Shaping a minibinder to the surface of a DNA repair methyltransferase

A protein surface that mixes greasy side chains, charges and exposed backbone poses an awkward chemical problem: a binder must cover the nonpolar parts without stranding polar groups that were content in water. Here that surface belongs to methylated-DNA--[protein]-cysteine S-methyltransferase from Pseudomonadota, an enzyme that repairs DNA by transferring an alkyl group onto its own cysteine.

The target sequence is: MPTALSPITPILKLPVCVLGVRWAESAIEEILFLPPGTPLQATQHALGDLFHREIAHYLAQPEYVMTLPLLKRGTAFQNRVWAEISATPAGRTCTYGDIAQRLDSAPRAVGQACGANPFPVVVPCHRVVGKQSLGGFAKQTTDWLIQTKQWLLAREAGN

The starting binder, a helical design of 80 residues, is: DIVEALRELAARGDYPLYLVSRAAIYALRRGSGSLEDLRRAVRRVVSRFLRNNPGIDPAELERIKERVLRRAEREIRRRR

Modelled complex:
């Protein structure tokens, strides 16, 4: 097993969190939500400017289809879930049960795959909600992570 | 209908396939639903993806584009 993962670069401040990126050579290995107040770091990675431009465009126009290069990851099932998520338009949501029914699976398994999404925002897992509640986000129910989900949904709804 | 067929294709694919399929769905929902509008939208996304991913095999992305377009053409033909 490798002794260390590539470092996370806190690269972009949002009102409710900081976006971090783990870089691969010519792709994004992972996008993460980091706590608000995390200090930003400059990046020398060739994709840094592209990341900023693509996210800025999405924030201004949530229907924009981002074309960021993403490292191929996940199991076949995880990728089927992430594809269902990606088919959900900005300004709309779907439930874990909706996806589970389409994939002949269970809501708990879909929720675990949603939480395992290595590319939040770009693969818009914030659009997946519980039937009676917002549900968790990024495998957690921490207040600033739930606030991040709420902020993304509100922005997509035309706020 | 054709949007559901494209969504189904996206659900089965890897990341480039679902990205191209998503662009086609958005184009159909915002435009006239014509095959010409669909081709234009998909071409635009493929061009941006190639620009943003210089290491990707252009032939692979072309095959994905053709797969999405063939599925869309089949669905339009079935409904006419």
């Amino acid at each position: 097993m490798p002794t260390a993962l590539s470092p996370i670069t806190p690269i972009l401040k949002l009102p409710v969190c900081v976006l971090g990126v783990r870089w691969a050579e010519s792709a994004i290995e992972e996008i993460l939500f980091l706590p608000p107040g995390t200090p930003l770091q400059a990046t020398q990675h060739a994709l840094g400017d592209l990341f900023h431009r693509e996210i800025a465009h999405y924030l201004a126009q949530p229907e924009y289809v981002m074309t960021l290069p993403l490292l191929k990851r996940g199991t076949a099932f995880q990728n089927r879930v992430w594809a269902e998520i990606s088919a959900t338009p900005a300004g709309r949501t779907c439930t874990y049960g909706d996806i589970a029914q389409r994939l002949d699976s269970a809501p708990r398994a879909v929720g675990q795959a949603c939480g395992a999404n290595p590319f939040p925002v770009v693969v818009p897992c914030h659009r997946v909600v519980g039937k009676q509640s917002l549900g968790g986000f990024a495998k957690q129910t921490t207040d600033w992570l739930i606030q991040t989900k709420q902020w993304l949904l509100a922005r997509e709804a035309g706020n | 209908d054709i949007v559901e067929a494209l969504r189904e294709l996206a659900a089965r694919g890897d990341y480039p396939l679902y990205l191209v399929s998503r662009a086609a769905i958005y184009a159909l929902r915002r435009g006239s639903g014509s095959l010409e509008d669909l081709r234009r939208a998909v071409r635009r996304v493929v061009s941006r993806f190639l620009r943003n991913n210089p290491g990707i095999d252009p032939a692979e992305l072309e095959r994905i584009k053709e797969r999405v377009l063939r599925r869309a053409e089949r669905e339009i033909r079935r409904r006419r």

All structures and outcomes here are computed, with each mutation judged from a predicted interface rather than an experiment. Each variant is compared with the incumbent, the best design so far. At first that is the starting binder, which the prediction cannot place reliably on the target.

R48K exchanges one positive side chain for another in the binder's third helix, where Arg48 has no contacts that can be trusted. The variant ranks lower. Its position is just as uncertain, so the loss has no structural explanation.

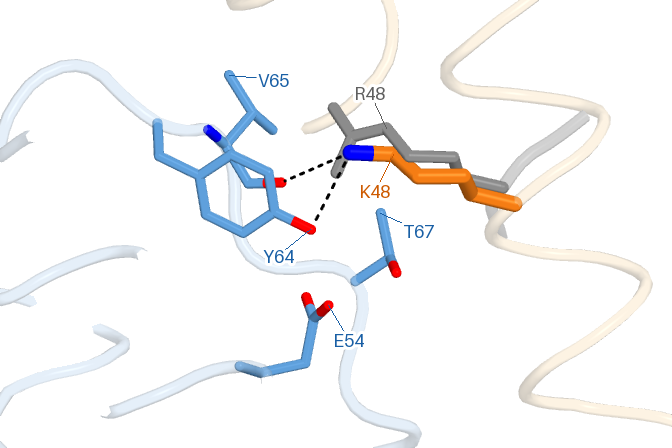
R48K near target Glu54, Tyr64, Val65 and Thr67, with the old side chain gray, the new one orange and target residues blue. Dashes in these pictures mark polar contacts in a single prediction; the text follows the consensus of the predictions, so the two can differ.

N52S shortens a polar residue one turn along that helix, again with no known partner. It comes out behind in the prediction, and the binder remains unplaced.

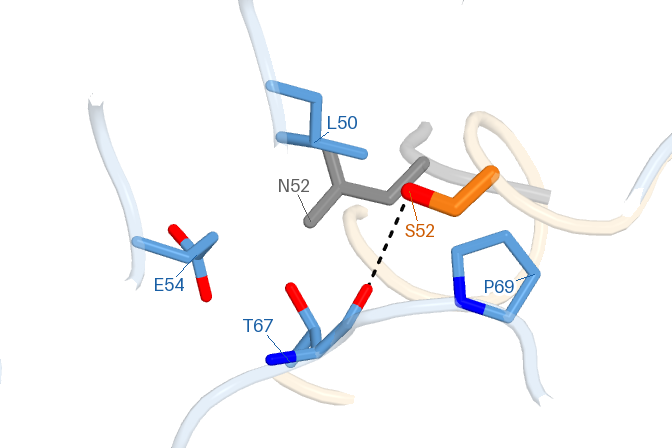
N52S near target Leu50, Glu54, Thr67 and Pro69.

R7L replaces Arg7, a first-helix residue with no established contacts, with a nonpolar leucine. Computed binding goes down. Without a dependable pose, the cause cannot be traced.

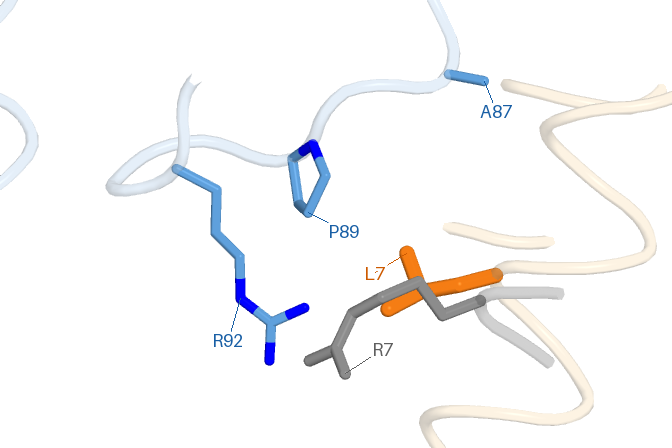
R7L near target Ala87, Pro89 and Arg92, with the old binder superimposed on the new pose.

A23N puts an amide in the second helix in place of Ala23, whose partners are also unknown. This ranks lower and leaves the docking unresolved, so the starting binder stays the incumbent.

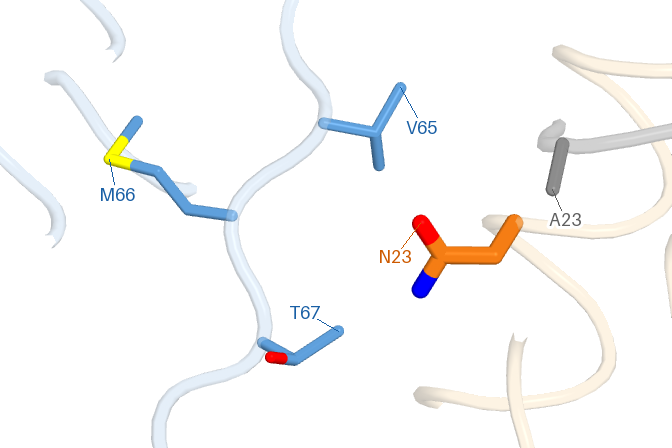
A23N near target Val65, Met66 and Thr67.

L19V trims Leu19, another second-helix residue without assignable contacts, by one carbon. The variant comes out far ahead in the prediction and becomes the incumbent. The binder now has a defined position, with Val19 lightly touching target Val65, Met66 and Thr67. Such faint contacts are unlikely to supply the gain themselves. More plausibly, the shorter side chain lets the helix settle against this target loop, allowing its neighbors to engage.

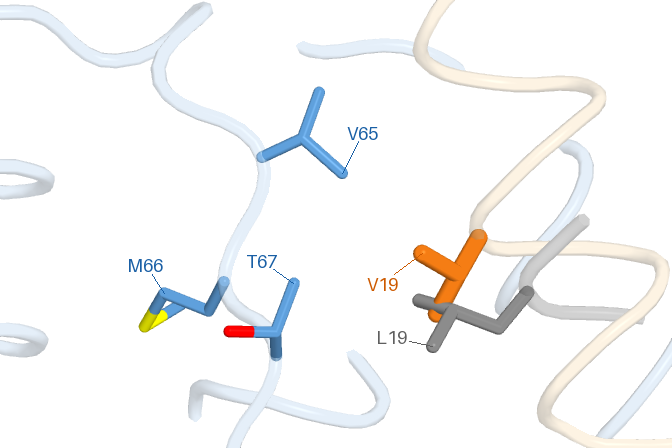
L19V beside target Val65, Met66 and Thr67.

A11G removes the methyl group of first-helix Ala11, which rests against target Glu84. The ranking is about level, and the mutation is not kept. Gly11 just grazes target Arg80 and Ala83, while binder Ala10 leaves target Ala87. These small contacts appear to count for little.

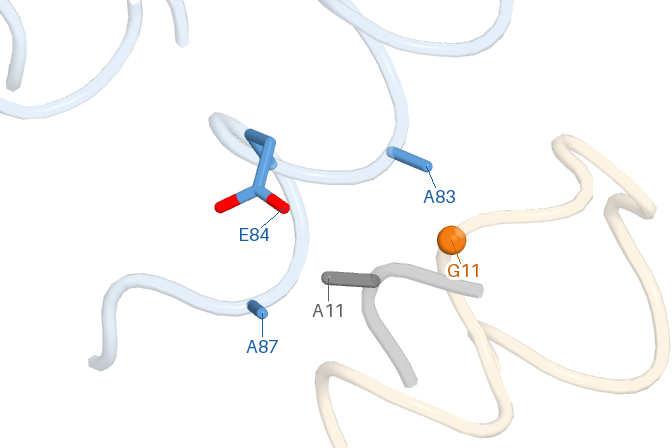
A11G beside target Ala83, Glu84 and Ala87.

D14N neutralizes Asp14, a binder loop residue that brushes target Lys72. Computed binding hardly moves, and aspartate stays. Asn14 has no lasting contact with the target, which suggests that the glancing encounter of opposite charges was worth little.

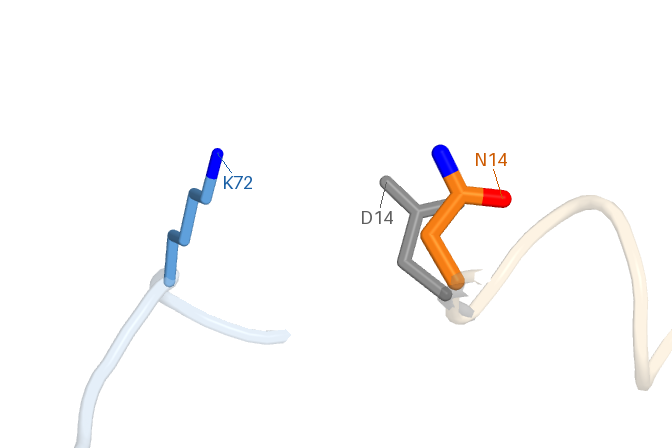
D14N near target Lys72.

A23L enlarges binder Ala23, which now makes faint contact with target Val65. The variant ranks far lower, and the binder can no longer be placed reliably. There is probably too little room for leucine against the target loop. Crowding would also fit the earlier loss with asparagine, though that variant had no pose to inspect.

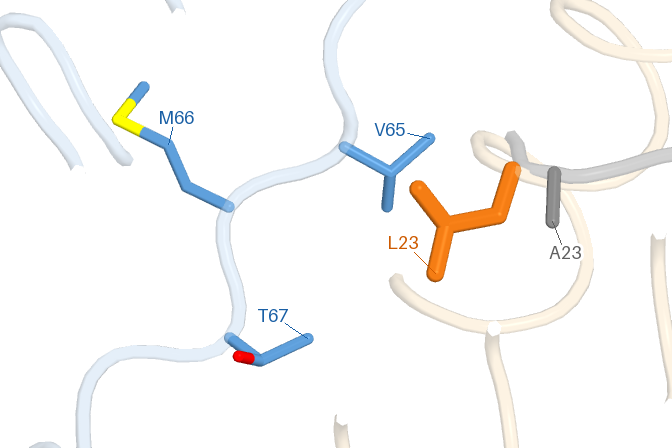
A23L superimposed on the incumbent's pose, beside target Val65, Met66 and Thr67.

Y15P alters the beginning of the second helix. Tyr15 lies against target Leu68, Leu70 and Val122 and hydrogen-bonds to the Leu68 backbone. Computed binding goes down sharply. Pro15 keeps no steady contact, and binder Ala10 slips off target Ala87. Tyrosine seems to do two jobs, covering a greasy patch while satisfying a backbone group, and proline can do neither.

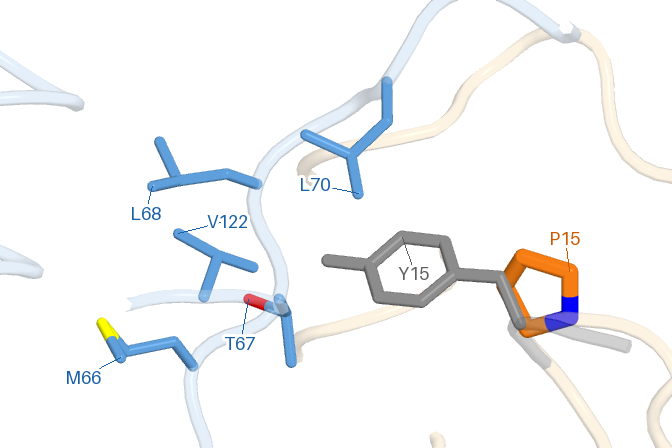
Y15P beside target Leu68, Leu70 and Val122.

Y26E puts an acid farther along the second helix, where Tyr26 lies across target Glu63, Val65 and Pro89 and hydrogen-bonds to the Ala90 backbone. It comes out behind in the prediction. Glu26 retains those contacts except Val65. Binder Asp14 gains a salt bridge to target Lys72, but binder Arg29 loses one to Glu63, and Ala10 loses its contact. Uncovering Val65 and setting a negative charge beside Glu63 are the likely costs.

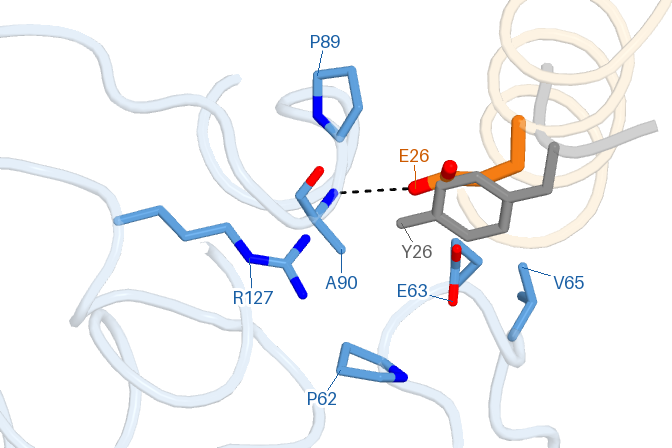
Y26E among target Glu63, Val65, Pro89 and Ala90.

R7M removes the charge of binder Arg7. In the incumbent, this residue forms a salt bridge with target Glu84 and leans on Ala87 and the similarly charged Arg102. The prediction is essentially a tie, so arginine stays. Met7 settles against target Ala87, Pro89 and Arg92. New packing and relief from repulsion may offset the lost bridge; the earlier leucine result, in an unplaced binder, is hard to compare.

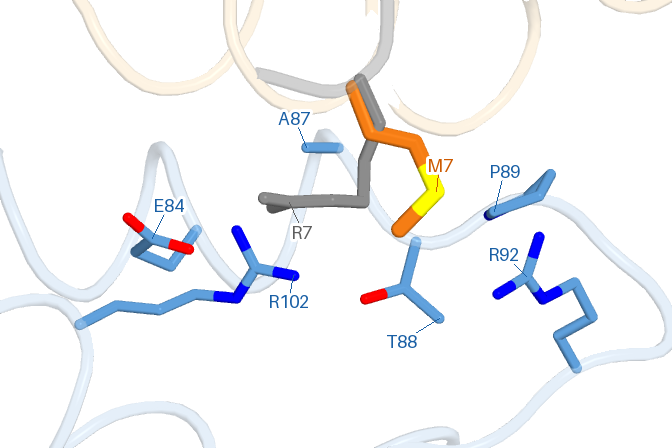
R7M among target Glu84, Ala87, Pro89, Arg92 and Arg102.

R7E reverses the charge of that same arginine, the partner of target Glu84. This ranks far lower. Glu7 only skims target Ala87 and Pro89, binder Ala11 leaves Glu84, and binder Arg22 and Tyr26 lose hydrogen bonds to the backbone of Ser86 and Ala90. Since methionine is tolerated, repulsion from Glu84 is a likelier cause than the missing salt bridge alone.

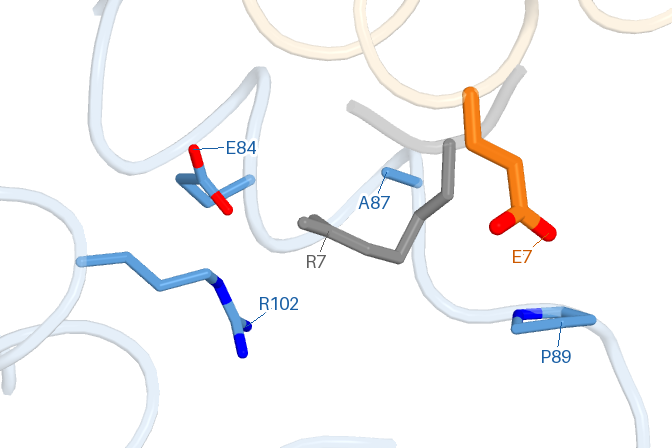
R7E among target Glu84, Ala87, Pro89 and Arg102.

F49Q substitutes a polar amide for third-helix Phe49, whose ring rests on target Thr67. The variant falls far behind in the prediction. Gln49 scarcely reaches Thr67. Binder Arg22 and Tyr26 pick up contacts with target Ser86 and Arg127, but Arg7, Ala10 and Ala11 in the first helix each lose one. Such distant effects suggest that the ring also helps hold the binder's helices in position.

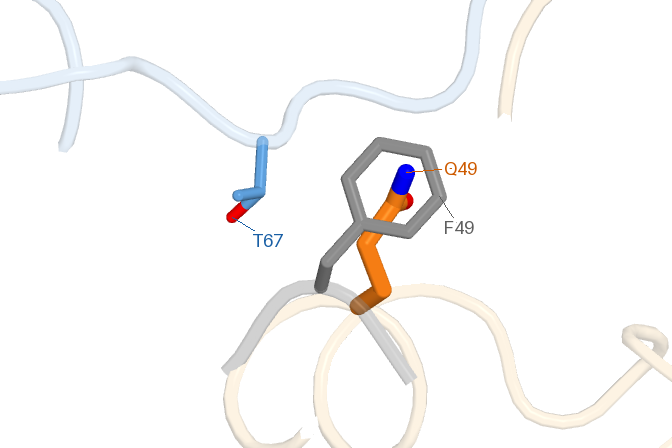
F49Q beside target Thr67.

A11T gives binder Ala11, which sits against target Glu84, a branched, polar side chain. Computed binding is about the same, and the incumbent stands. Thr11 contacts both Ala83 and Glu84. Binder Asp14 bridges to Lys72 and Tyr18 engages target Asn79 and Trp82, while Ala10 loses Ala87. Added contacts need not improve a prediction.

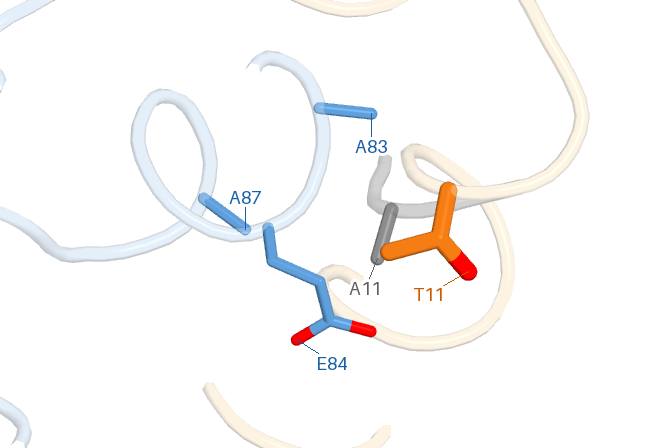
A11T beside target Ala83, Glu84 and Ala87.

Y26D places a short acid where binder Tyr26 spans target Glu63, Val65, Pro89 and the Ala90 backbone. Computed binding goes down steeply. Asp26 merely brushes Glu63 and Val65, binder Arg29 loses its own hydrogen bond to Ala90, and Ala10 and Ala11 lose their packing. Aspartate probably suffers the same charge penalty as glutamate, without the reach to preserve the other contacts.

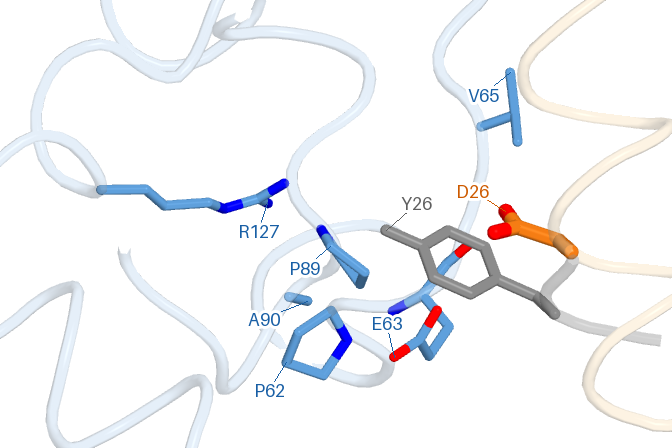
Y26D among target Glu63, Val65, Pro89 and Ala90.

Y15H offers a smaller, more polar ring in place of binder Tyr15, with its backbone hydrogen bond and its contacts to target Leu68, Leu70 and Val122. It ranks much lower. His15 holds on to Leu70 alone. Together with the proline result, this suggests that the position needs tyrosine's reach, although neither variant separates the value of the hydroxyl from that of the ring.

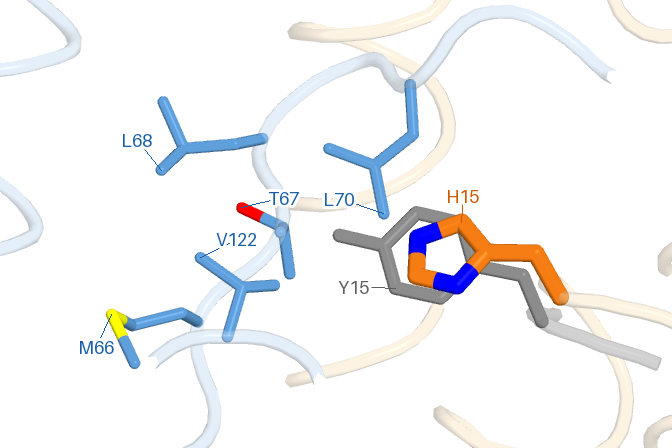
Y15H beside target Leu68, Leu70 and Val122.

Y18W enlarges the ring of second-helix Tyr18, which rests on target Ser86 and hydrogen-bonds to it. The variant comes out ahead in the prediction and becomes the incumbent, carrying L19V with it. Trp18 gives up the hydrogen bond but spreads over target Trp82, Ala83, Ser86 and Val123. Binder Val3 reaches Pro89 and Asp14 bridges to Lys72, while Ala10 and Ala11 loosen. Covering more of this largely nonpolar patch probably outweighs the lost polar bond.

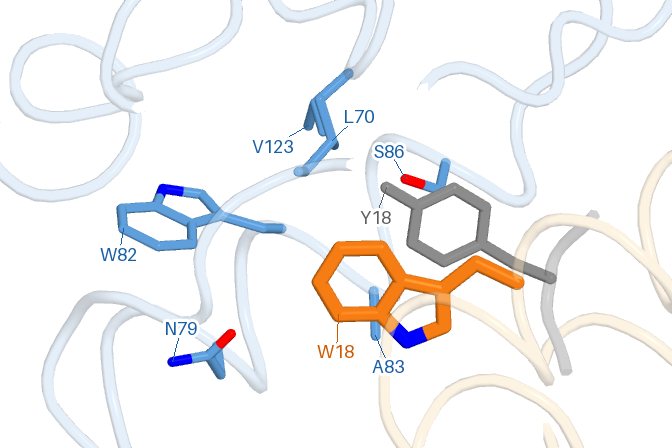
Y18W among target Trp82, Ala83, Ser86 and Val123.

A11R introduces a long, positive side chain where binder Ala11 now only grazes target Ala83 and Glu84. The ranking is effectively unchanged, so alanine stays. Arg11 forms a salt bridge with Glu84 and touches Leu103, but also approaches the positive Arg102. Binder Trp18 and Ile25 add contacts with target Asn79 and Ala87. Attraction and repulsion may cancel, or, as glycine and threonine suggest, this position may simply matter little.

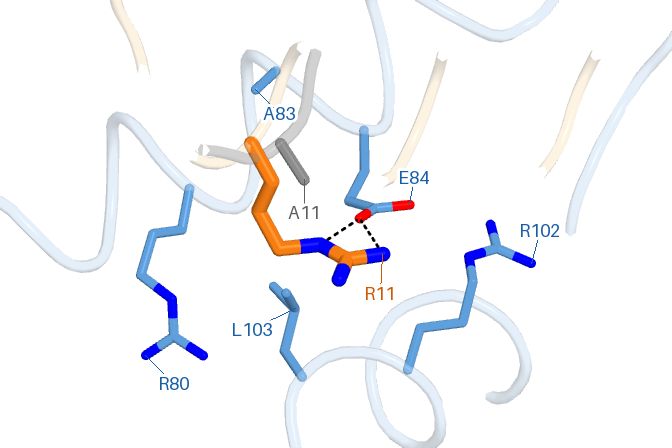
A11R among target Ala83, Glu84, Arg102 and Leu103.

G55D adds an acid at Gly55, a binder loop residue with no persistent target contact. Computed binding holds about level, and the mutation is not kept. Asp55 lightly touches target Ser26 and binder Glu4 gains a salt bridge to Arg102, apparently to little effect.

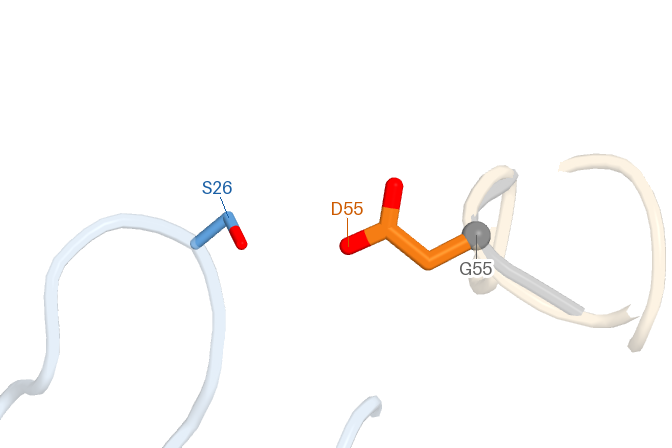
G55D near target Ser26.

The best design overall is Y18W+L19V, which ranks far higher than the start and has a confidently predicted interface. Its sequence is: DIVEALRELAARGDYPLWVVSRAAIYALRRGSGSLEDLRRAVRRVVSRFLRNNPGIDPAELERIKERVLRRAEREIRRRR

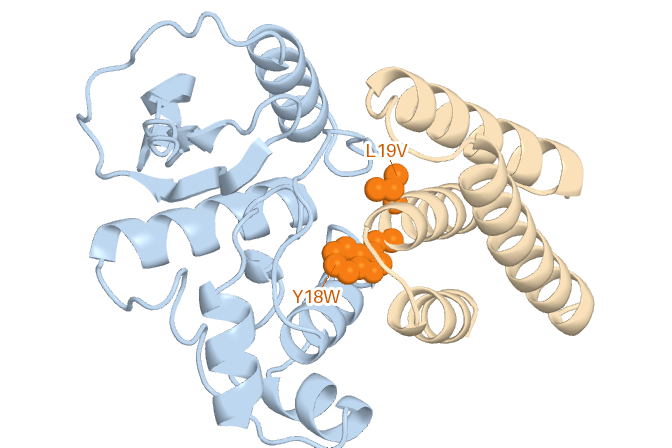
The whole final complex, with the target pale blue, the binder pale orange and the side chains that differ from the start as orange spheres.

The predictions favor a binder whose second helix carries the interface, with large aromatic side chains around a compact center. Tyrosine at binder position 15 covers target Leu68 and Leu70 and bonds to the backbone. Tryptophan at 18 covers Trp82, Ala83, Ser86 and Val123, and tyrosine at 26 spans Val65 and Pro89 beside Glu63. Facing the target loop from Val65 to Thr67, smaller residues fare better: valine at 19 and alanine at 23. From the third helix, phenylalanine at 49 supplies a ring against Thr67.

Polar contacts surround these in the final model. Binder Arg22 bonds to the target backbone, and Arg29 and Arg30 pair with Glu63, though none was mutated. Binder Arg48 pairs with Glu54 and Asn52 bonds to Thr67; both did better than their replacements, but only before the binder had a defined pose. Positions 11, 14 and 55 tolerate the changes tried, and 7 accepts arginine or methionine. The predictions argue against acids at 7 and 26, near target Glu84 and Glu63, against extra bulk at 19 and 23, and against shrinking or removing the rings at 15, 26 and 49.